# An antibody Fv against IS66 family transposase OrfD

The target is IS66 family transposase OrfD from *Oleiphilus messinensis*, or possibly one domain of it: MADKKAYQEWKTKAEQVRQISSDKKLARWQKAHLAGKALMGIDLNGLQSKHRRKFLNTISQINRILANYQLDSFDDYQKISEDELSEIIRLLKALTPP

The starting Fv is: VH: QVHLQQSGAELMKPGASVKISCKATGYTLTDYKNEWVKQRPGHGLEWLGEIDPETGITHYNEKFKGKATFTTDTSSNTAYMQLSSLTSEDSAVYYCSRRSPTSFDDYWGQGTSVTVSS VL: DIVMTQATPSIPVTPGESVSISCRSNKSVSQIFGLYLLYWFLQRPGQSPRLLIFRVSNRASGVPDRFSGSGSGTAFTLRISRVEAADVGIYFCLQRDDGIATFGAGTKLELK

Here is the predicted structure of the unmutated complex.
């Protein structure tokens, strides 16, 4: 069943993603890493099935991009192409709560 | 062809230091991270750490901080590892390897045997 | 500190058999967007190690499709179908966490 705490956390993290994405002091690779890290902490079990699926579908799309890379530290994000970084950031920004 | 050539075997006294080289051919050293791995008989593989030659950023296995030091020389396309204050526990084969966040290949040197005798 | 355990130090096999090698951790292996940073290496006798599998289930270049990986969380498996003589050696799992790596103790695959 739905958990108000999980949706509140999602709202908080989505705002963090927007702030990270618009921070002009951050390079695009830093934005992708930090925004992804912010969203990974959300307890998906507290979400309704439809909203959990939206999360998982977005993560799956990002993972298809990342599957082409051996990422093992955050500075490895510097090796991802700018076009792919832009797509990751776009996908994370689109992951908004209801 | 990509190749990592390590320096030859070393016979060392306790308390000494040794510097092992890992010369890269077929690619530019600064394009890839360099890693170091230790293998003692009966102890399997131990990851010592890594260096990104482009940035100089290093990550060390905490167990080997102060023991191992990684450096690179971009003009000779060579990575180095120095082991300090040698003891018998440092007797092992040491490998260098190339890792890349954008490649599915890994390449390893042939290993360098270090023997510390009393 | 994360500890990677390969509970079986040696597995005898007959050519043509399938075998599974286990790797477990004392806490969840680090992940990027659900991709666990769990790797498998093979060291054949007298040779340097070679990457077989990256991020649980992805084969490295030149690795035959009879090698496959699976798992999540704290438990991971390397499966080798139709074992060949060239598969003899020691198999190591490795995890990575923000630039730091840890090997398992290894599992030796031997022909009977």
């Amino acid at each position: 069943m739905a958990d108000k705490k999980a949706y509140q956390e999602w709202k908080t993290k989505a705002e963090q993603v927007r702030q990270i994405s618009s921070d002009k002091k951050l390079a695009r690779w830093q934005k992708a890493h930090l925004a992804g890290k912010a969203l990974m902490g959300i307890d998906l079990n507290g979400l309704q099935s439809k909203h959990r699926r939206k999360f998982l579908n977005t993560i799956s799309q990002i993972n298809r991009i990342l599957a082409n890379y051996q990422l093992d530290s955050f500075d490895d994000y510097q090796k991802i192409s700018e076009d792919e970084l832009s797509e990751i950031i776009r996908l994370l920004k689109a992951l908004t709560p209801p | 062809q990509v190749h990592l050539q390590q320096s030859g075997a070393e016979l060392m006294k306790p308390g000494a230091s040794v510097k092992i080289s890992c010369k890269a051919t077929g690619y530019t050293l600064t394009d890839y991270k360099n890693e170091w791995v230790k293998q003692r008989p009966g102890h399997g593989l131990e990851w010592l750490g890594e260096i990104d030659p482009e940035t100089g950023i290093t990550h060390y296995n905490e167990k080997f901080k102060g023991k191992a030091t990684f450096t690179t020389d971009t003009s000779s396309n060579t990575a180095y590892m120095q082991l300090s204050s040698l003891t018998s526990e440092d007797s092992a084969v040491y490998y260098c390897s190339r890792r890349s966040p954008t490649s599915f290949d890994d390449y390893w040197g042939q290993g360098t045997s270090v023997t510390v005798s009393s | 500190d994360i500890v990677m355990t390969q509970a079986t130090p040696s597995i005898p096999v007959t050519p043509g058999e399938s075998v599974s090698i286990s790797c477990r951790s004392n806490k969840s292996v680090s992940q990027i967007f659900g991709l666990y940073l769990l790797y498998w290496f093979l060291q054949r006798p007298g040779q340097s190690p070679r990457l077989l599998i990256f991020r649980v289930s992805n084969r490295a270049s030149g690795v035959p499709d009879r090698f496959s990986g699976s798992g999540s969380g704290t438990a991971f498996t390397l499966r080798i179908s139709r074992v060949e003589a060239a598969d003899v050696g020691i198999y190591f799992c490795l995890q990575r966490d923000d630039g730091i790596a840890t090997f398992g103790a290894g599992t030796k695959l031997e022909l009977k």

The site centers on a target loop running from A67 to S73. On one side lies a largely hydrophobic helical surface including G36, M40, I62 and L66, and on the other a helix bearing the charged D75, D76 and K79. Binder residues are marked VH or VL and numbered sequentially along each chain; unmarked residues are the target's.

All structures and binding changes here are computed, and none is confirmed by measurement. Each variant is made from, and compared with, the working design, meaning the best so far.

## Along the target's central loop

Suppose we introduce VH S100->Y and VL R55->I, where the serine grazes Q70 and the arginine hydrogen-bonds to the backbone of A67 and Y69. What happens to binding?

Predicted binding decreases, and no reliable pose emerges. Isoleucine cannot donate those hydrogen bonds and tyrosine may crowd the loop, so either could be responsible.

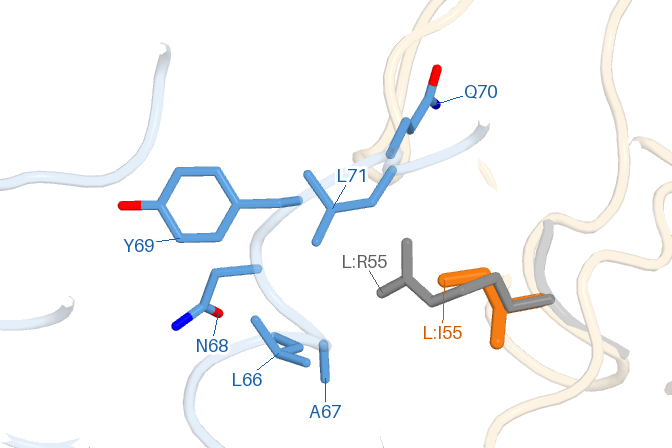
VL R55->I beside target L66 to L71, laid onto the earlier design's pose, with the old side chain gray, the new one orange and target residues blue. Dashes in these pictures mark polar contacts in a single prediction; only those that persist from model to model count as bonds in the text.

VH T55 makes no steady contact, and VH F104 rests against N68. Is VH T55->N with VH F104->W worth it?

Probably, yes. A gain in binding is predicted, and this becomes the working design. VH N55 also lacks a steady partner, while VH W104 packs on Q70. The broader ring is a plausible cause, though it is not tested alone.

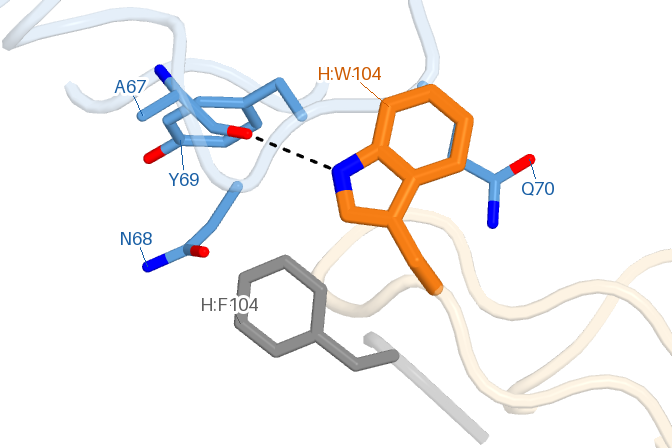
VH F104->W with target A67, N68, Y69 and Q70.

VH D52 forms a salt bridge with K79, and VL Y39 brushes D72. With VH D52->E and VL Y39->A, should the Fv keep, gain or lose binding?

It is expected to lose a great deal, and the model finds no convincing pose. The longer acid may misplace its charge, or removing the tyrosine may leave a hollow near D72.

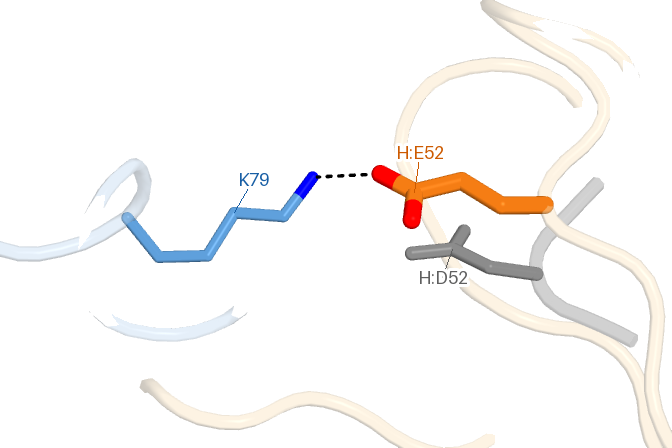
VH D52->E with target K79.

VH W104 lies on Q70, and VL L37 just reaches L71. Is VH W104->Y with VL L37->V likely to be harmful?

No, the prediction is about neutral, and the working design stays. VH Y104 packs on Y69 and Q70 and hydrogen-bonds to the Y69 backbone, while VL V37 meets D72. Tyrosine may be a fair substitute for tryptophan. Nearby, D75 gains a salt bridge with VH K33 but approaches two VH acids.

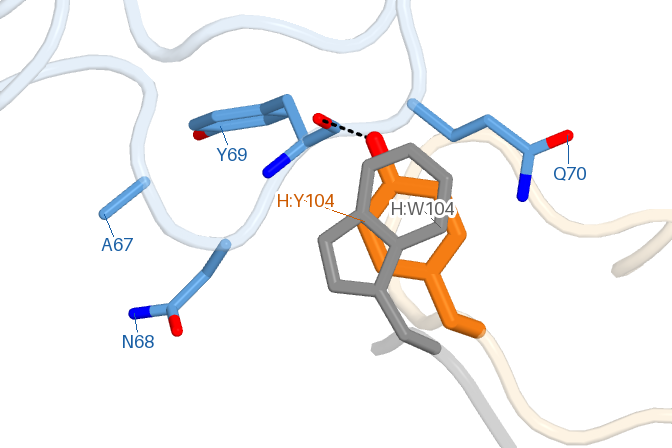
VH W104->Y with target A67 to Q70.

VH T102 sits against Y69, and VL L35 against N63. Do VH T102->K and VL L35->I make binding stronger or weaker?

Much stronger, by prediction, and both are carried forward. Each new residue keeps the same partner, and VL L37 now packs on D72. Lysine's long chain may suit the Y69 ring, but the contacts do little to explain so large a gain.

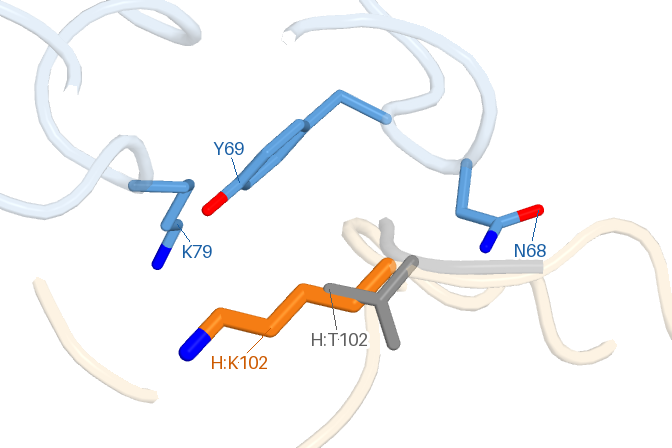
VH T102->K with target N68, Y69 and K79.

## CDR-L1 and the heavy-chain loops

VH N55 now grazes K79, and VL L37 packs on D72. What happens with VH N55->L and VL L37->F?

Modelled binding falls sharply. VH L55 packs on D75, Q78 and K79, but VL F37 only brushes L71. VL I32 loses L71, and VH S103 loses its backbone bond to N68. Extra packing on a polar patch apparently cannot offset a disturbed hold on the loop.

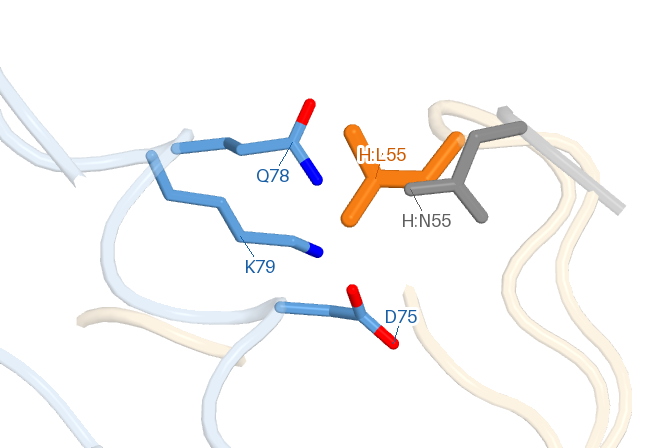
VH N55->L with target D75, Q78 and K79.

VL I32 packs on L71. Is VL I32->F worth making?

Probably not; binding is predicted to fall steeply. The ring reaches Y77 as well as L71, yet VH R99 and VH S103 lose their hydrogen bonds to the target loop. Bulk here may shift the Fv enough to loosen CDR-H3.

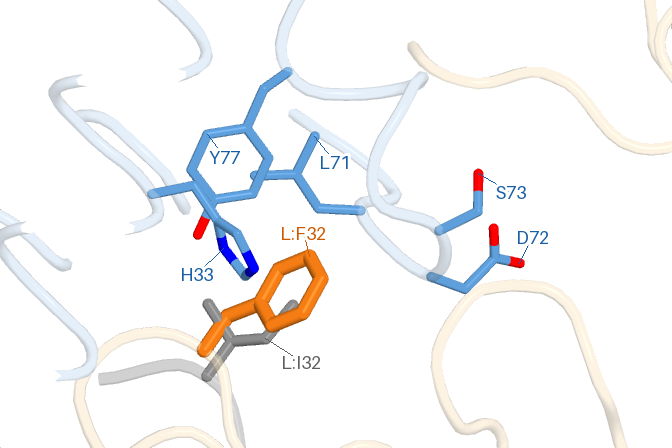
VL I32->F with target H33, L71, D72, S73 and Y77.

VH S100 has a backbone hydrogen bond to Q70, and VL L37 lies against D72. Would VH S100->A with VL L37->P keep, gain or lose binding?

A large loss is expected. VH A100 retains the bond, but VL P37 scarcely reaches D72, VL I32 leaves L71 and VL F33 leaves M40. Proline may distort CDR-L1, although the alanine could contribute.

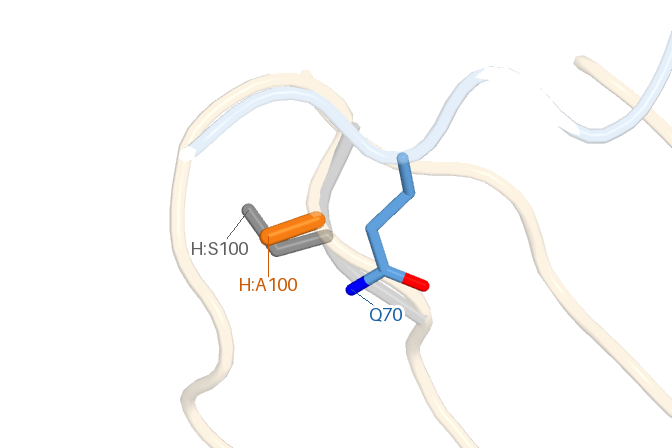
VH S100->A with target Q70.

VH K102 packs on Y69, while VH W104 covers Q70 and hydrogen-bonds to the A67 backbone. Are the reversions VH K102->T and VH W104->F likely to be harmful?

Yes, the model finds them very harmful. Both positions keep their packing partners, but phenylalanine cannot bond to A67, and VH R99, VH S100 and VH S103 each lose a hydrogen bond. Lysine, tryptophan or both seem to steady CDR-H3.

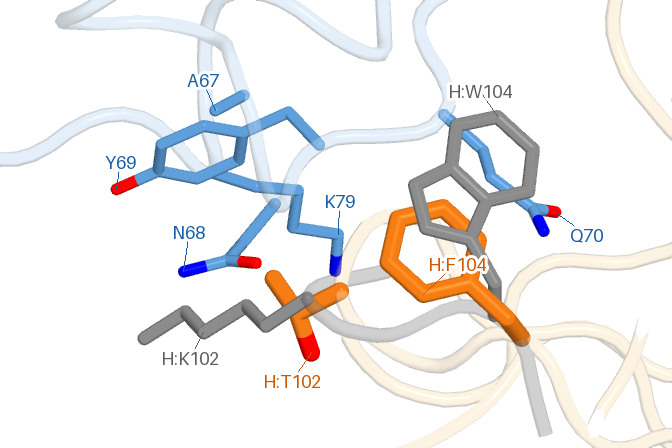
VH W104->F and VH K102->T with target A67 to Q70 and K79.

VL F33 nestles among G36, M40, I62 and L66, with its backbone bonded to N63. Is binding stronger or weaker with VL F33->L?

Far weaker, in the prediction. Leucine keeps most of these contacts but trades L66 for I59, and VH S103 loses its bond to N68. A broad, flat ring probably fills this hydrophobic pocket better.

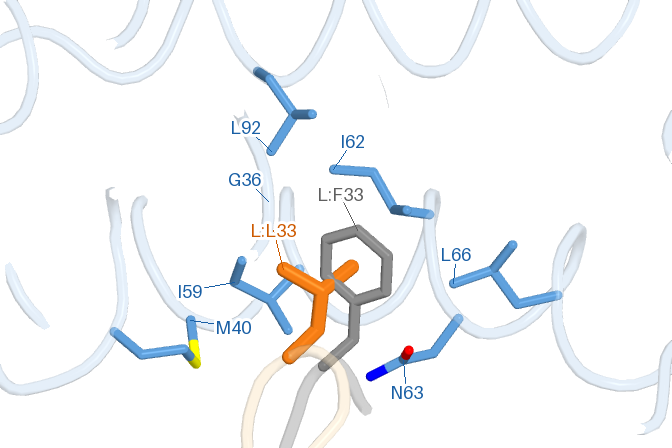
VL F33->L with target G36, M40, I59, I62, N63, L66 and L92.

Suppose we introduce VL I32->V, at the position touching L71. What happens to binding?

Predicted binding increases, giving a new working design. Valine still packs on L71. VL Y39 gains a hydrogen bond to D72, while VL L37 and the like-charged VH E50 ease away from it. Given the phenylalanine result, a compact side chain seems to let the loop settle.

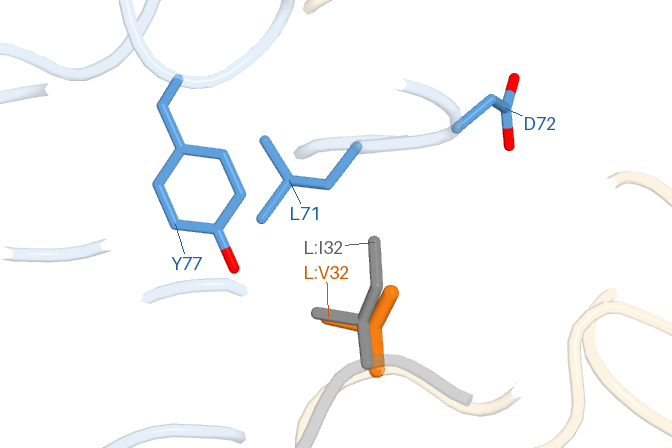
VL I32->V with target L71, D72 and Y77.

## Charged and aromatic contacts

VH E54 pairs with K79, and VH W104 contacts A67 and Q70. Is VH E54->Y with VH W104->H worth it?

Probably not; a large drop in binding is predicted. VH Y54 finds no steady partner, VH H104 hydrogen-bonds to N68 instead of covering Q70, and VL Y39 loses its bond to D72. The missing salt bridge and the smaller ring may both matter.

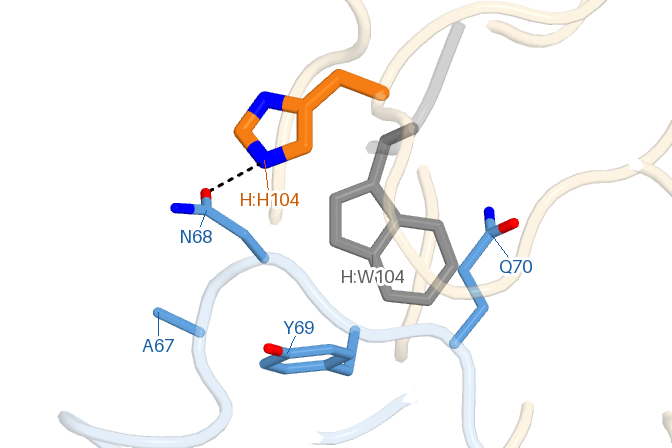
VH W104->H with target A67 to Q70.

VL F33 occupies its pocket, now also touching Y77, and VL D97 skims D72. Should VL F33->N with VL D97->E keep, gain or lose binding?

It is predicted to lose heavily, with no dependable pose. A small polar amide suits a hydrophobic pocket poorly, which fits the leucine result, though the glutamate's share is unknown.

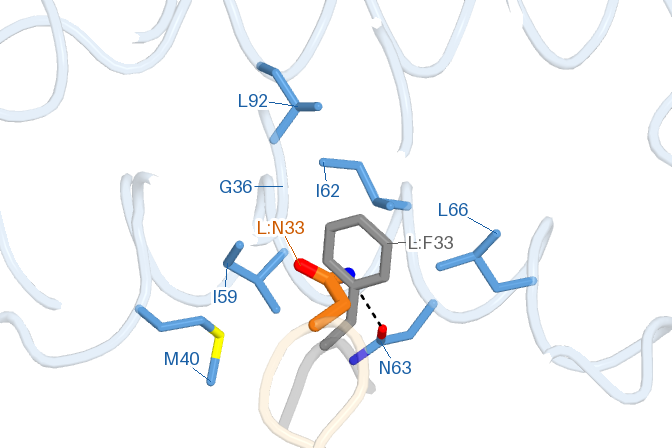
VL F33->N with target G36, M40, I59, I62, N63, L66 and L92.

VH K33 forms a salt bridge with D76, and VH H59 lightly touches S73 and D75. Is VH K33->R with VH H59->Y likely to do harm?

Yes, considerable harm is predicted, despite added contacts. VH R33 bridges D75 and D76, and VH Y59 packs on S73 and hydrogen-bonds to D75. However, the arginine approaches K79 and VH D52 approaches D75, so repulsion may outweigh the gains.

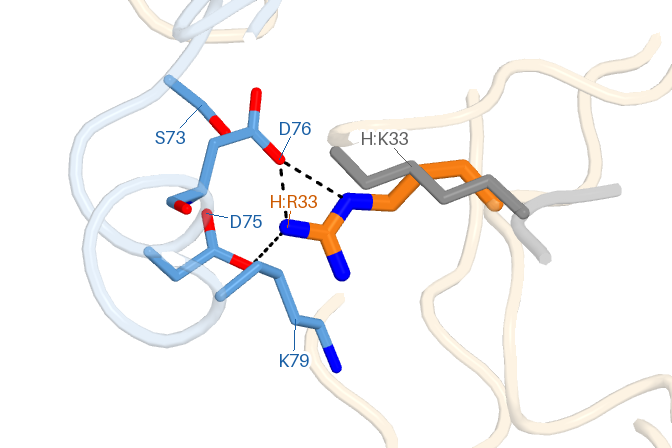
VH K33->R with target S73, D75, D76 and K79.

VH R99 hydrogen-bonds to Q70 and pairs with D72, while VH K102 rests on Y69. Stronger or weaker with VH R99->N and VH K102->M?

Much weaker, as computed, and no pose can be trusted. Two positive charges vanish beside an acidic stretch of target. Losing the D72 salt bridge is a likely cause, but the mutations are not separated.

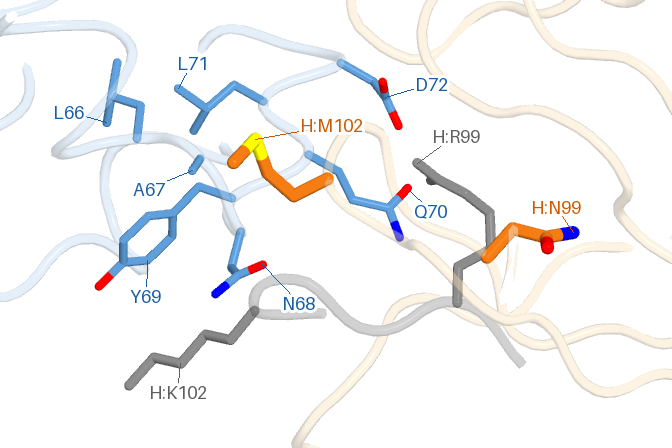
VH K102->M and VH R99->N beside target L66 to D72, laid onto the earlier design's pose.

## Around N63, Q70 and D72

The VH S100 backbone bonds to Q70, and VL I35 packs on N63. What happens with VH S100->G and VL I35->Q?

Predicted binding increases, and both join the working design. VH G100 only grazes Q70, VL Q35 stays on N63, and VH W104 adds packing on Y69. Glycine may let CDR-H3 relax, or glutamine may better suit its polar neighbor.

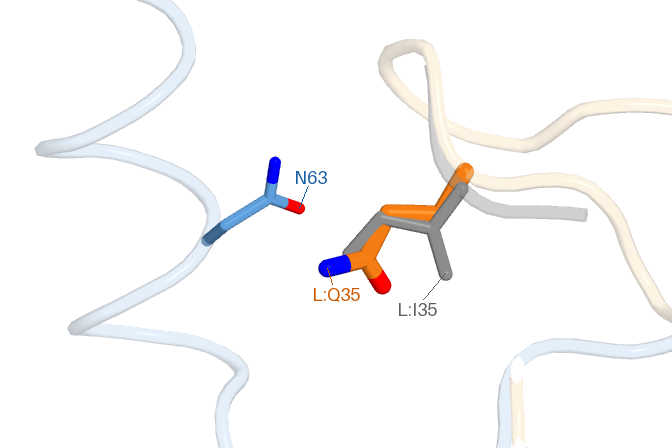
VL I35->Q with target N63.

VL L37 now makes only glancing contact with L71 and D72. Is VL L37->F worth making on its own?

Probably not; binding is predicted to drop sharply. The ring packs on D72, but VL V32 loses L71, VL F33 loses Y77 and VL Q35 loses N63. It seems to push CDR-L1 out of place, which may also explain the earlier variant containing it.

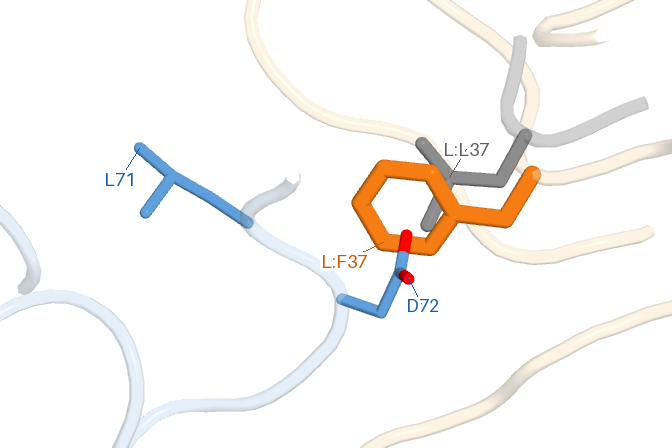
VL L37->F with target L71 and D72.

## The interface as a whole

The best design carries VH T55->N, S100->G, T102->K and F104->W, with VL I32->V and L35->Q. Its modelled interface is confident, and it is predicted to bind far better than the starting Fv.

Its sequence is: VH: QVHLQQSGAELMKPGASVKISCKATGYTLTDYKNEWVKQRPGHGLEWLGEIDPENGITHYNEKFKGKATFTTDTSSNTAYMQLSSLTSEDSAVYYCSRRGPKSWDDYWGQGTSVTVSS VL: DIVMTQATPSIPVTPGESVSISCRSNKSVSQVFGQYLLYWFLQRPGQSPRLLIFRVSNRASGVPDRFSGSGSGTAFTLRISRVEAADVGIYFCLQRDDGIATFGAGTKLELK

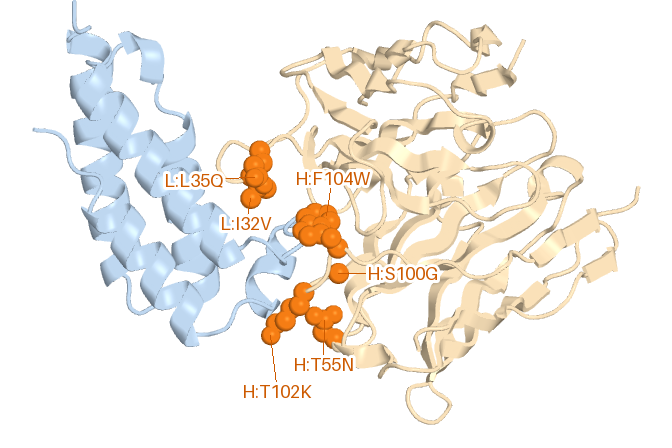
The final complex, with the target pale blue, the binder pale orange and side chains that differ from the start as orange spheres.

The predictions favor an aromatic ring at VL F33 for the hydrophobic pocket, a compact VL V32 against L71, and modest bulk at VL 37. Along the target loop they favor a large ring that can donate a hydrogen bond at VH 104, tryptophan or perhaps tyrosine. VH G100, VH K102 and VL Q35 belong to the preferred set, though each arrives in a pair.

The modelled interface surrounds D72 with VH R99, VL R55, VL R96 and VL Y39. It matches D76 with VH K33, and K79 with VH D52 and VH E54. Backbone bonds from VH P101, VH S103, VL D98 and VL G99 hold the target loop.

The predictions argue against shrinking VL F33, placing phenylalanine at VL 32 or 37, and, less directly, removing charged partners or crowding like charges. A new contact seems to be of little value when it loosens the hold on the central loop.